# Design review: a nanobody against muconolactone delta-isomerase

Target, muconolactone delta-isomerase from Cyanophyceae: MQILVIARVKLGIPIEQVLPLITPESVQVWEFYASEQVRQVYYIADMSGAVMLWESESVESVTQELQKLPMVKAGILTCEILPLKSYTGYASLFTQS

Starting nanobody: EVQLVESGGGLVQPGGSLRLSCAASGFTFDEYLMSWVRQAPGKGLEWVATIGALGNRADYVDSVKGRFTISRDNAKKSLYLQMNSLRAEDTAVYYCAAYNFFGGPDGDPSYYRGQGTLVTVSS

Co-folded model of the target and the binder:
């Protein structure tokens, strides 16, 4: 199933705690993408976070995998995890009866 | 060439106000979070405030809330800090910083910092 993850950075974190994690964070995001666990990644336009679309069996699995992110482990990122259902609201627009 | 140039520092009495400015060039300003950080004499760096890339979200260290206001003008590639009700403990070198928690675009650095401007609050 598809699961949306919204990851946000705490703004008050000292930069020296963040800097060494940036490259390892990008490496881990790449590993999620290359393994087809994450299909799309976007920055939030205010650059305070990112959005990831996951393909996974469960919210529990995604929650566990997110702990591999260095910034999640360090408590710098917080994640909201939203399992998704297919949108069907426009299907009724094509009902002829 | 990347530059962050701070200005507006000086000597001010307790209770006074100063407005700091930071002129940015050489990078895509609106792709970076902007911060003010300060270093008091003989102390480490202290985070003061951060503003999001769109200028719509800001956060502050508790000791300056209600007294300091961070703002940015993306058209002018400028960052500002309005400092009111200044106290002796606000004395520090104030640095403008730009960072992107996800790495800079096109391989650009994830962090830039200026050379600072001195603020002295003394009677």
């Amino acid at each position: 199933m598809q699961i949306l993850v919204i990851a946000r950075v705490k703004l008050g974190i000292p930069i020296e705690q963040v800097l060494p994690l940036i490259t390892p964070e990008s490496v881990q995001v790449w590993e999620f993408y290359a393994s087809e666990q994450v299909r799309q990644v976007y920055y939030i336009a205010d650059m305070s976070g990112a959005v990831m679309l996951w393909e996974s069996e469960s919210v529990e699995s995604v929650t566990q995998e997110l702990q591999k992110l260095p910034m999640v482990k360090a408590g710098i990122l917080t994640c909201e995890i939203l399992p998704l259902k297919s949108y069907t609201g426009y299907a009724s627009l094509f009902t002829q009866s | 060439e990347v530059q962050l140039v701070e200005s507006g520092g000086g000597l001010v009495q307790p209770g006074g106000s100063l407005r700091l400015s930071c002129a940015a060039s050489g990078f895509t300003f609106d792709e970076y979070l902007m911060s003010w950080v300060r270093q008091a004499p003989g102390k480490g760096l202290e985070w003061v405030a951060t503003i999001g890339a769109l200028g719509n979200r800001a956060d502050y260290v508790d000791s300056v809330k209600g007294r300091f206001t961070i703002s940015r003008d993306n058209a002018k590639k400028s960052l500002y800090l309005q400092m009111n009700s200044l106290r002796a403990e606000d004395t520090a070198v104030y640095y403008c910083a730009a960072y992107n928690f996800f790495g800079g675009p096109d391989g650009d650095p994830s962090y830039y910092r200026g050379q600072g401007t001195l603020v002295t609050v003394s009677s």

The site on the target combines a hydrophobic helical face (I15, V18, L19, I22), an adjoining patch (V9, L11, I76) and a loop carrying D46 and M47. The binder's CDR3 covers the helical face and reaches into the patch, its CDR2 meets the loop, and its framework W47 rests on target L11 and G12.

All structures and outcomes here are computed predictions, untested by experiment. Mutations are always in the binder, and target residues are labelled as such.

## Mutant 1: Y99->F

Y99 in CDR3 lies against target I15. Following Y99->F, the complex shows improved predicted binding, and the mutation is kept. F99 retains that contact and also reaches target V18 and I22. Losing the hydroxyl probably lets the ring settle further onto this nonpolar surface.

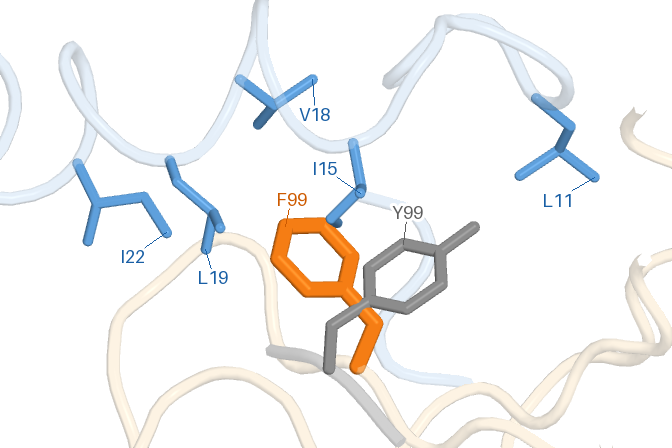
Y99->F beside target I15, V18 and I22, with the old side chain gray, the new one orange and target residues blue. Here and below, any dashes link polar atoms that lie close in one sampled model; only those that persist from model to model count as bonds in the text.

## Mutant 2: L33->P + F99->Y

L33 in CDR1 touches target M47, while F99 covers target I15, V18 and I22. Versus the best design so far, this mutant is predicted to be a far weaker binder and is dropped. P33 still meets target M47, but Y99 retreats to target I15 alone. Undoing the earlier gain likely explains part of the loss, though proline's share cannot be separated.

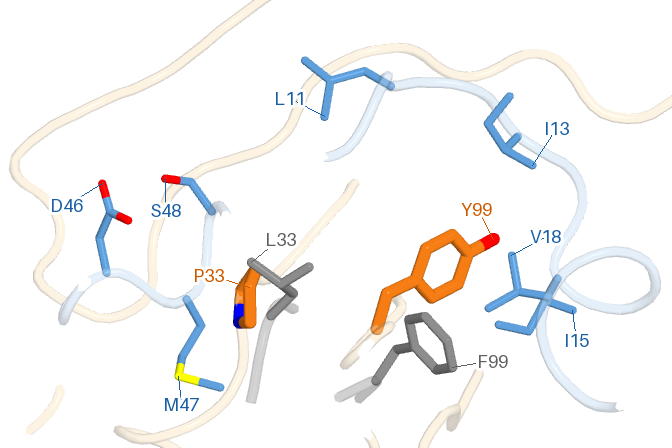
L33->P + F99->Y near target I15, V18 and M47.

## Mutant 3: L33->D + F101->Y

L33 touches target M47, and F101 in CDR3 sits among target V9, V18, M71 and I76. The sequence containing both mutations is modelled to bind much more loosely and is set aside. D33 only grazes the target, Y101 loses target M71, and binder A53 loses its backbone hydrogen bond to target D46, although N56 and R57 gain contacts. Both mutations bring polar groups to hydrophobic partners, so either could be responsible.

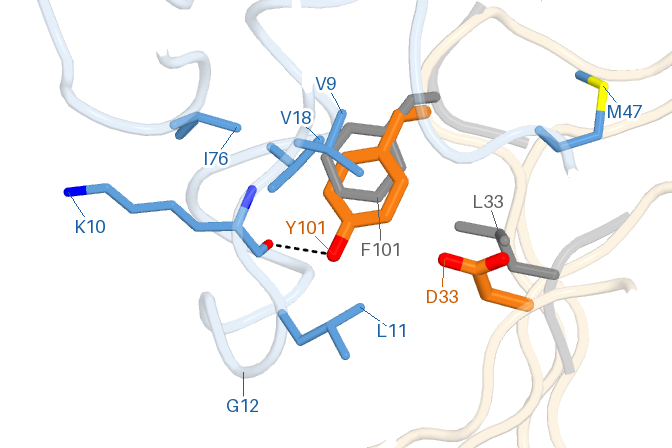
L33->D + F101->Y near target V9, V18, M47 and I76.

## Mutant 4: L33->N + F99->R

L33 rests on target M47 and F99 on the target's helical face. Following these mutations, predicted binding is severely impaired, and neither is kept. No reliable bound arrangement emerges, so there are no new contacts to interpret. Replacing two hydrophobic contact residues with polar or charged ones is a plausible cause.

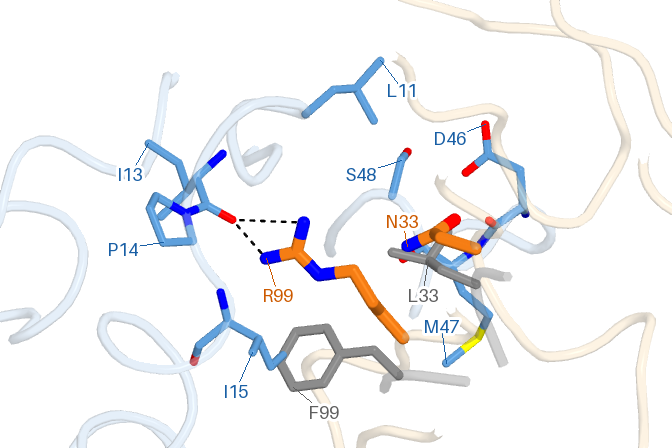
L33->N + F99->R with target L11, I15 and M47.

## Mutant 5: G52->F + G103->N

G52 in CDR2 hardly reaches target D46, and G103 in CDR3 only brushes target I22. Versus the best design so far, this mutant is predicted to be the stronger binder, and both mutations join F99. F52 lies against target L11, D46 and S48, and N103 hydrogen-bonds to target S26. Binder N56 gains a hydrogen bond to target D46, while F102 loses target A50. Both side chains appear to fill space the glycines leave empty, but their contributions are not isolated.

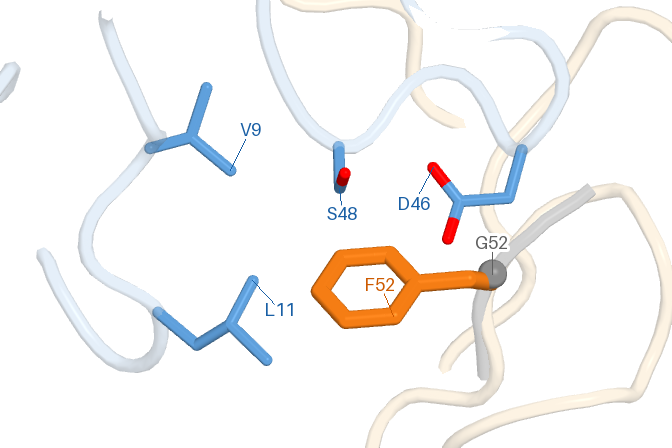
G52->F beside target V9, L11, D46 and S48.

## Mutant 6: N56->S + Y111->R

N56 in CDR2 touches and hydrogen-bonds to target D46, and Y111 in CDR3 lies on target I15 and L19. The sequence containing this pair is expected to bind far more loosely and is discarded. S56 keeps the hydrogen bond but loses the packing. R111 keeps both neighbours and adds a salt bridge to target E16. These contacts do not explain so large a loss.

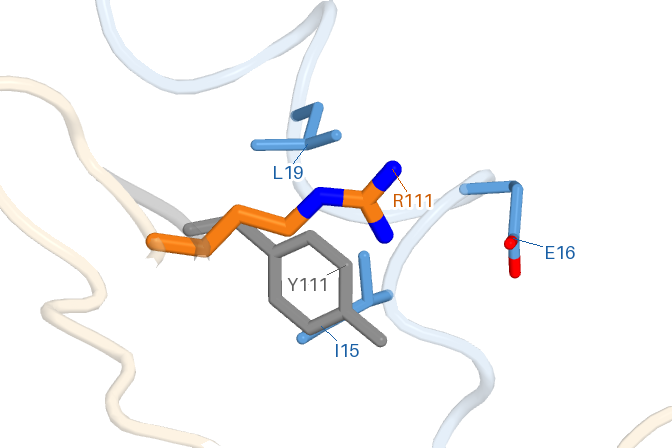
Y111->R beside target I15, E16 and L19.

## Mutant 7: L54->I + N103->P

L54 in CDR2 covers target A45 and D46, and N103 hydrogen-bonds to target S26. Following these mutations, the complex shows impaired computed binding, so the pair is dropped. I54 loses target A45, perhaps because its earlier branching fits the loop less well. P103 trades the hydrogen bond for contact with target I22. This mutant alone cannot assign the loss.

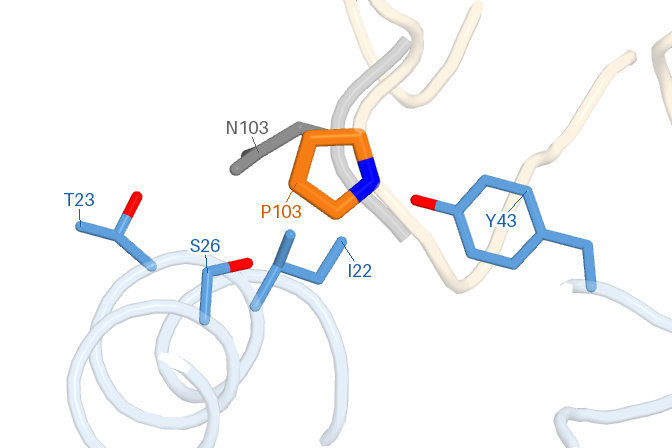
N103->P near target I22, T23 and S26.

## Mutant 8: A53->M + D59->F

In CDR2, A53 nestles against target D46 and M47, with a backbone hydrogen bond to the former, while D59 grazes target L11. Versus the best design so far, this mutant is predicted to be much weaker and is not kept. It cannot be placed on the target with confidence. Methionine may be too large where the backbones meet, though F59 could also contribute.

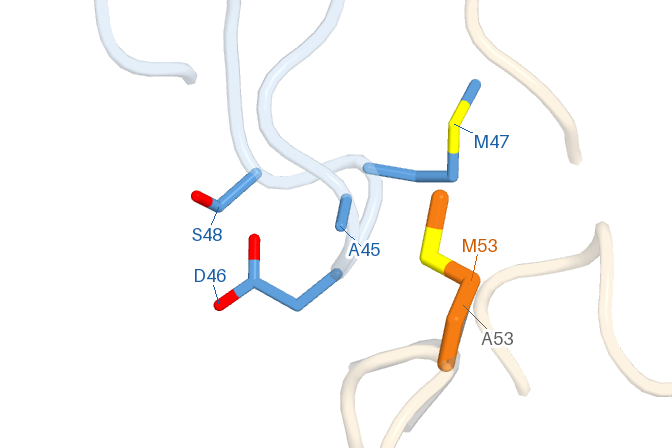
A53->M laid onto the earlier design's pose, near target A45, D46 and M47.

## Mutant 9: N100->S + G104->L

In CDR3, N100 skims target I22 and M47, and G104 has no lasting target contact. The sequence containing both mutations is predicted to bind more tightly and becomes the best design so far. S100 only brushes target I22 and L104 has no steady partner, so their own contacts do not explain the gain. However, F52 now reaches target V9 and F101 reaches target L11, suggesting an indirect effect through loop shape.

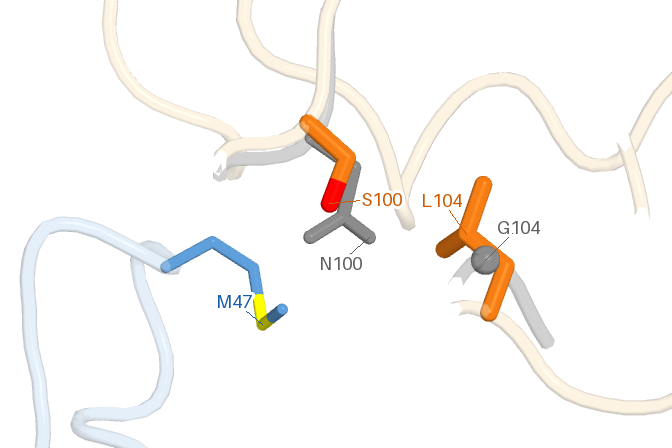
N100->S + G104->L with target M47.

## Mutant 10: L33->I

L33 lies against target M47. Following L33->I, predicted binding is essentially unchanged, and leucine stays. I33 holds the same contact, F99 gains target L19, and N103 loses a hydrogen bond it has acquired to target T23. A similar hydrophobic side chain seems to serve equally well.

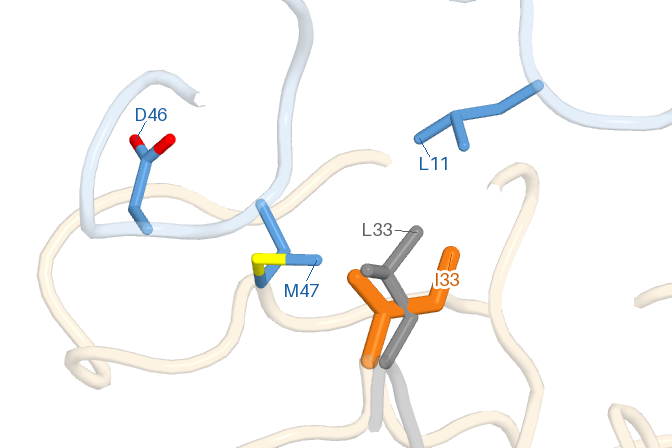
L33->I near target L11, D46 and M47.

## Mutant 11: L33->P + N103->P

L33 meets target M47, while N103 touches target I22 and hydrogen-bonds to target T23 and S26. Versus the best design so far, this mutant is predicted to be about as good and is not adopted. The prolines keep the nonpolar contacts without those hydrogen bonds. F102 gains target V9, and F99 loses target I22. Tolerance of P33 here points toward Y99, or the combination, as the problem in mutant 2, although the backgrounds differ.

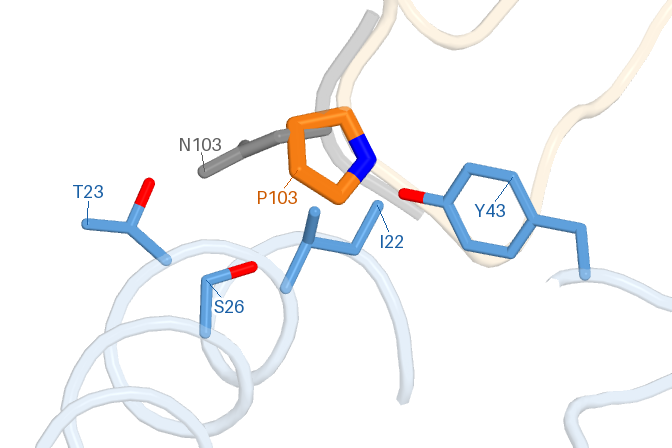
N103->P beside target I22, T23, S26 and Y43.

## Mutant 12: S100->A + F101->I

S100 brushes target I22, and F101 contacts target V9, L11, V18 and I76. The sequence containing this pair is computed to bind far more loosely and is dropped. A100 remains marginal, I101 retains only target V9, and F99 loses target I22. The likeliest cause is that isoleucine cannot span the patch the ring fills, though an effect of A100 is not excluded.

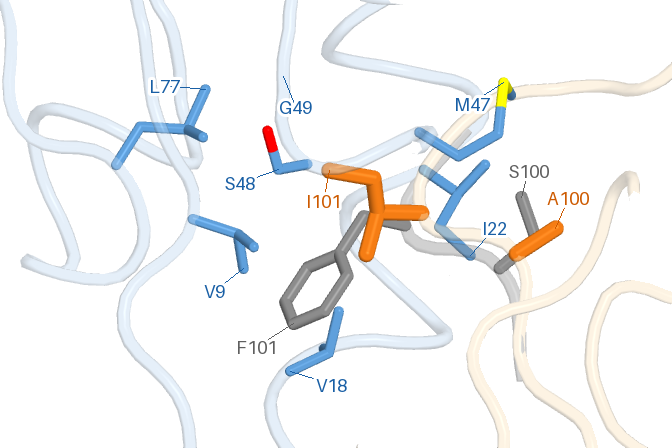
S100->A + F101->I near target V9, V18 and I22.

## Mutant 13: L33->R

L33 makes a hydrophobic contact with target M47. Following L33->R, modelled binding is greatly impaired, and leucine is retained. R33 leaves that partner and only skims target V9, K10 and L11. Nearby contacts reshuffle, with F52 losing target V9 and F101 exchanging target L11 for target M71. A long, charged side chain probably fits poorly in this nonpolar spot.

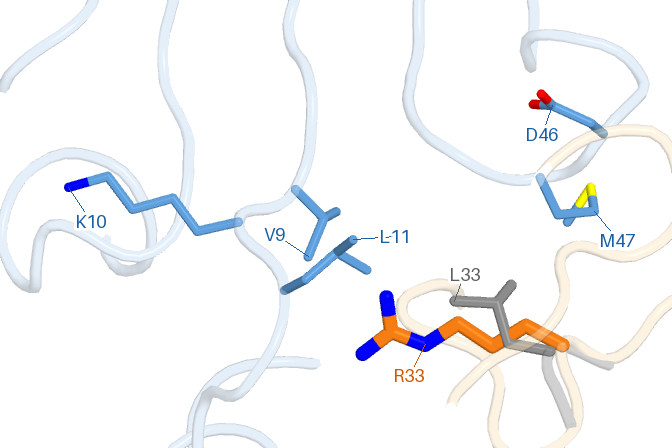
L33->R near target V9, K10, L11 and M47.

## Mutant 14: N103->Y + Y111->L

N103 engages target I22, T23 and S26, and Y111 rests on target I15. Versus the best design so far, this mutant is expected to be a far weaker binder and is set aside. Y103 instead makes a backbone hydrogen bond to target Y43, L111 scarcely reaches target I15, and F99 loses target V18 and I22. Added bulk at 103, reduced reach at 111, or both may loosen CDR3 from the helical face.

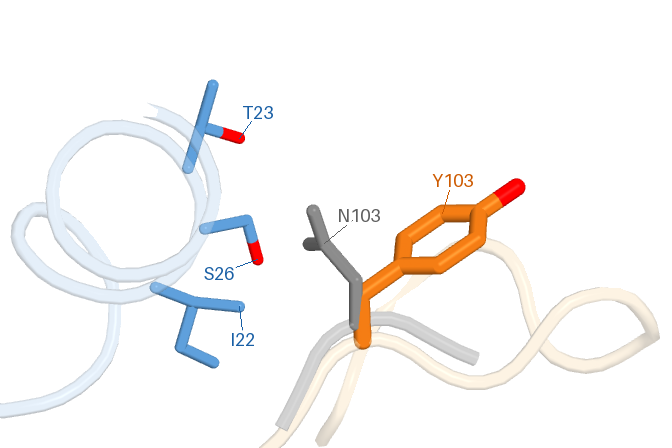
N103->Y near target I22, T23 and S26.

## Mutant 15: D59->Y

D59 makes only glancing contact with target L11. The sequence containing D59->Y is predicted to bind more loosely, so aspartate stays. Y59 does settle against target L11, and F99 gains target L19. The added contacts leave the loss unexplained.

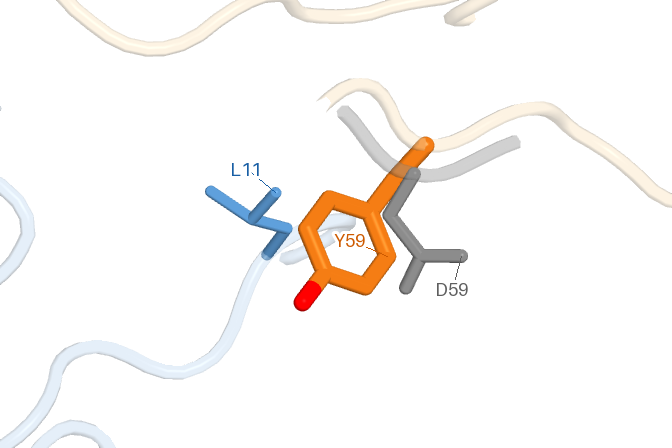
D59->Y beside target L11.

## Mutant 16: L54->G + Y111->F

L54 covers target A45 and D46, and Y111 touches target I15. Following these mutations, the complex shows impaired predicted binding, and neither is kept. F111 reaches target I15 and L19, and R57 gains a hydrogen bond to target S48. However, G54 hardly meets target D46, and N56 loses its hold on that residue. Weaker CDR2 packing is the likelier cause, though it is not isolated.

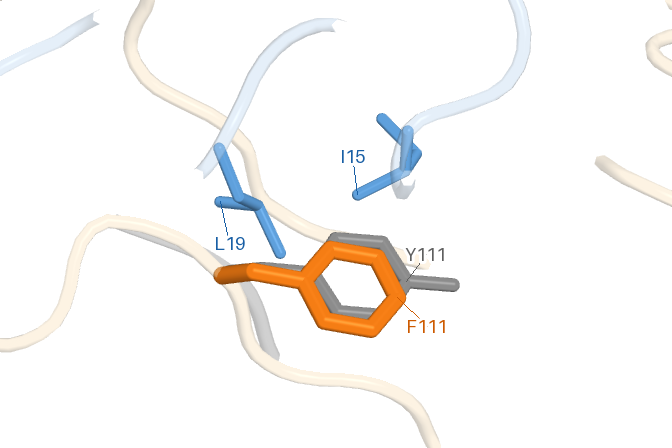
Y111->F beside target I15 and L19.

## Mutant 17: N103->P

N103 touches target I22 and hydrogen-bonds to target T23 and S26. Versus the best design so far, this mutant is predicted to bind about equally well, and asparagine stays. P103 keeps only target I22, so the hydrogen bonds seem dispensable, or proline's rigidity offsets their loss. This makes L54->I the more probable source of the decline in mutant 7.

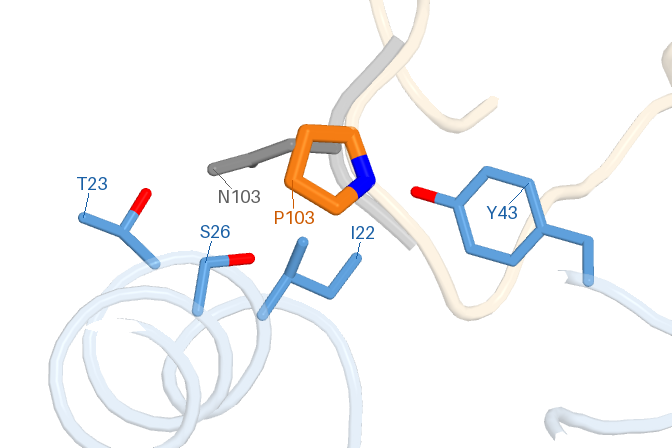
N103->P with target I22, T23 and S26.

## Mutant 18: F102->N

F102 in CDR3 lies across target Y43, M47 and G49. The sequence containing F102->N is modelled to bind more loosely and is dropped. N102 retains only target Y43, and F101 loses target L11. A small polar amide presumably cannot replace the ring's broad nonpolar surface.

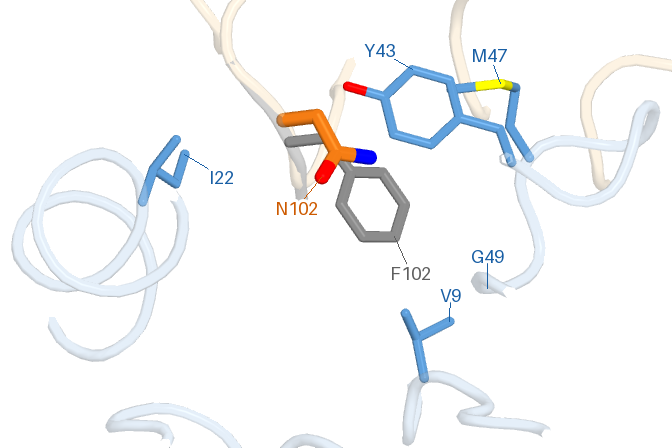
F102->N near target Y43, M47 and G49.

## The resulting design

The best design overall is mutant 9: EVQLVESGGGLVQPGGSLRLSCAASGFTFDEYLMSWVRQAPGKGLEWVATIFALGNRADYVDSVKGRFTISRDNAKKSLYLQMNSLRAEDTAVYYCAAFSFFNLPDGDPSYYRGQGTLVTVSS

It carries G52->F + Y99->F + N100->S + G103->N + G104->L. Its interface is modelled with confidence, and it is predicted to bind far better than the starting nanobody.

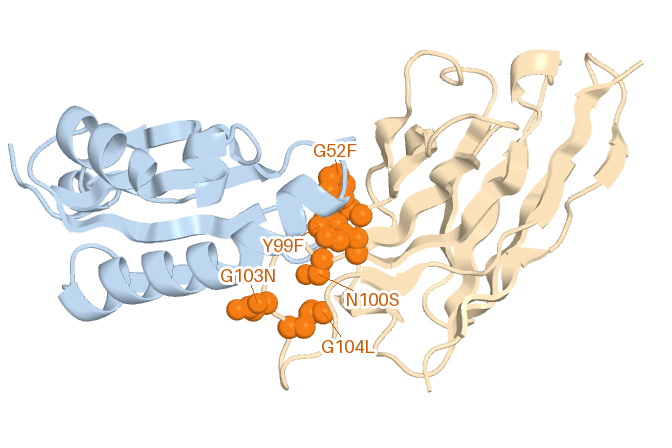
The whole final complex, with the target pale blue, the binder pale orange and side chains that differ from the start as orange spheres.

## What this target wants

The predictions favor an aromatic, hydrophobic CDR3, with F99 on target I15, V18 and I22, F101 among target V9, L11, V18 and I76, and F102 across target Y43, M47 and G49. Y111 borders this core, though it is never changed alone. Position 103 accepts asparagine or proline, and S100 with L104 is favored as a pair despite little direct contact.

In CDR2, the favored arrangement surrounds target D46 with a backbone hydrogen bond from the small A53, packing from L54, a hydrogen bond from N56 and a salt bridge from R57. F52 links that loop to target V9 and L11. In CDR1, position 33 favors a compact nonpolar side chain, such as leucine or isoleucine, against target M47.

The predictions argue against arginine at 33, tyrosine at 59 or 99, and asparagine at 102. Paired mutations also caution, less directly, against polar residues at 33, bulk at 53, and replacing L54 or F101. An extra contact or salt bridge does not by itself ensure better predicted binding.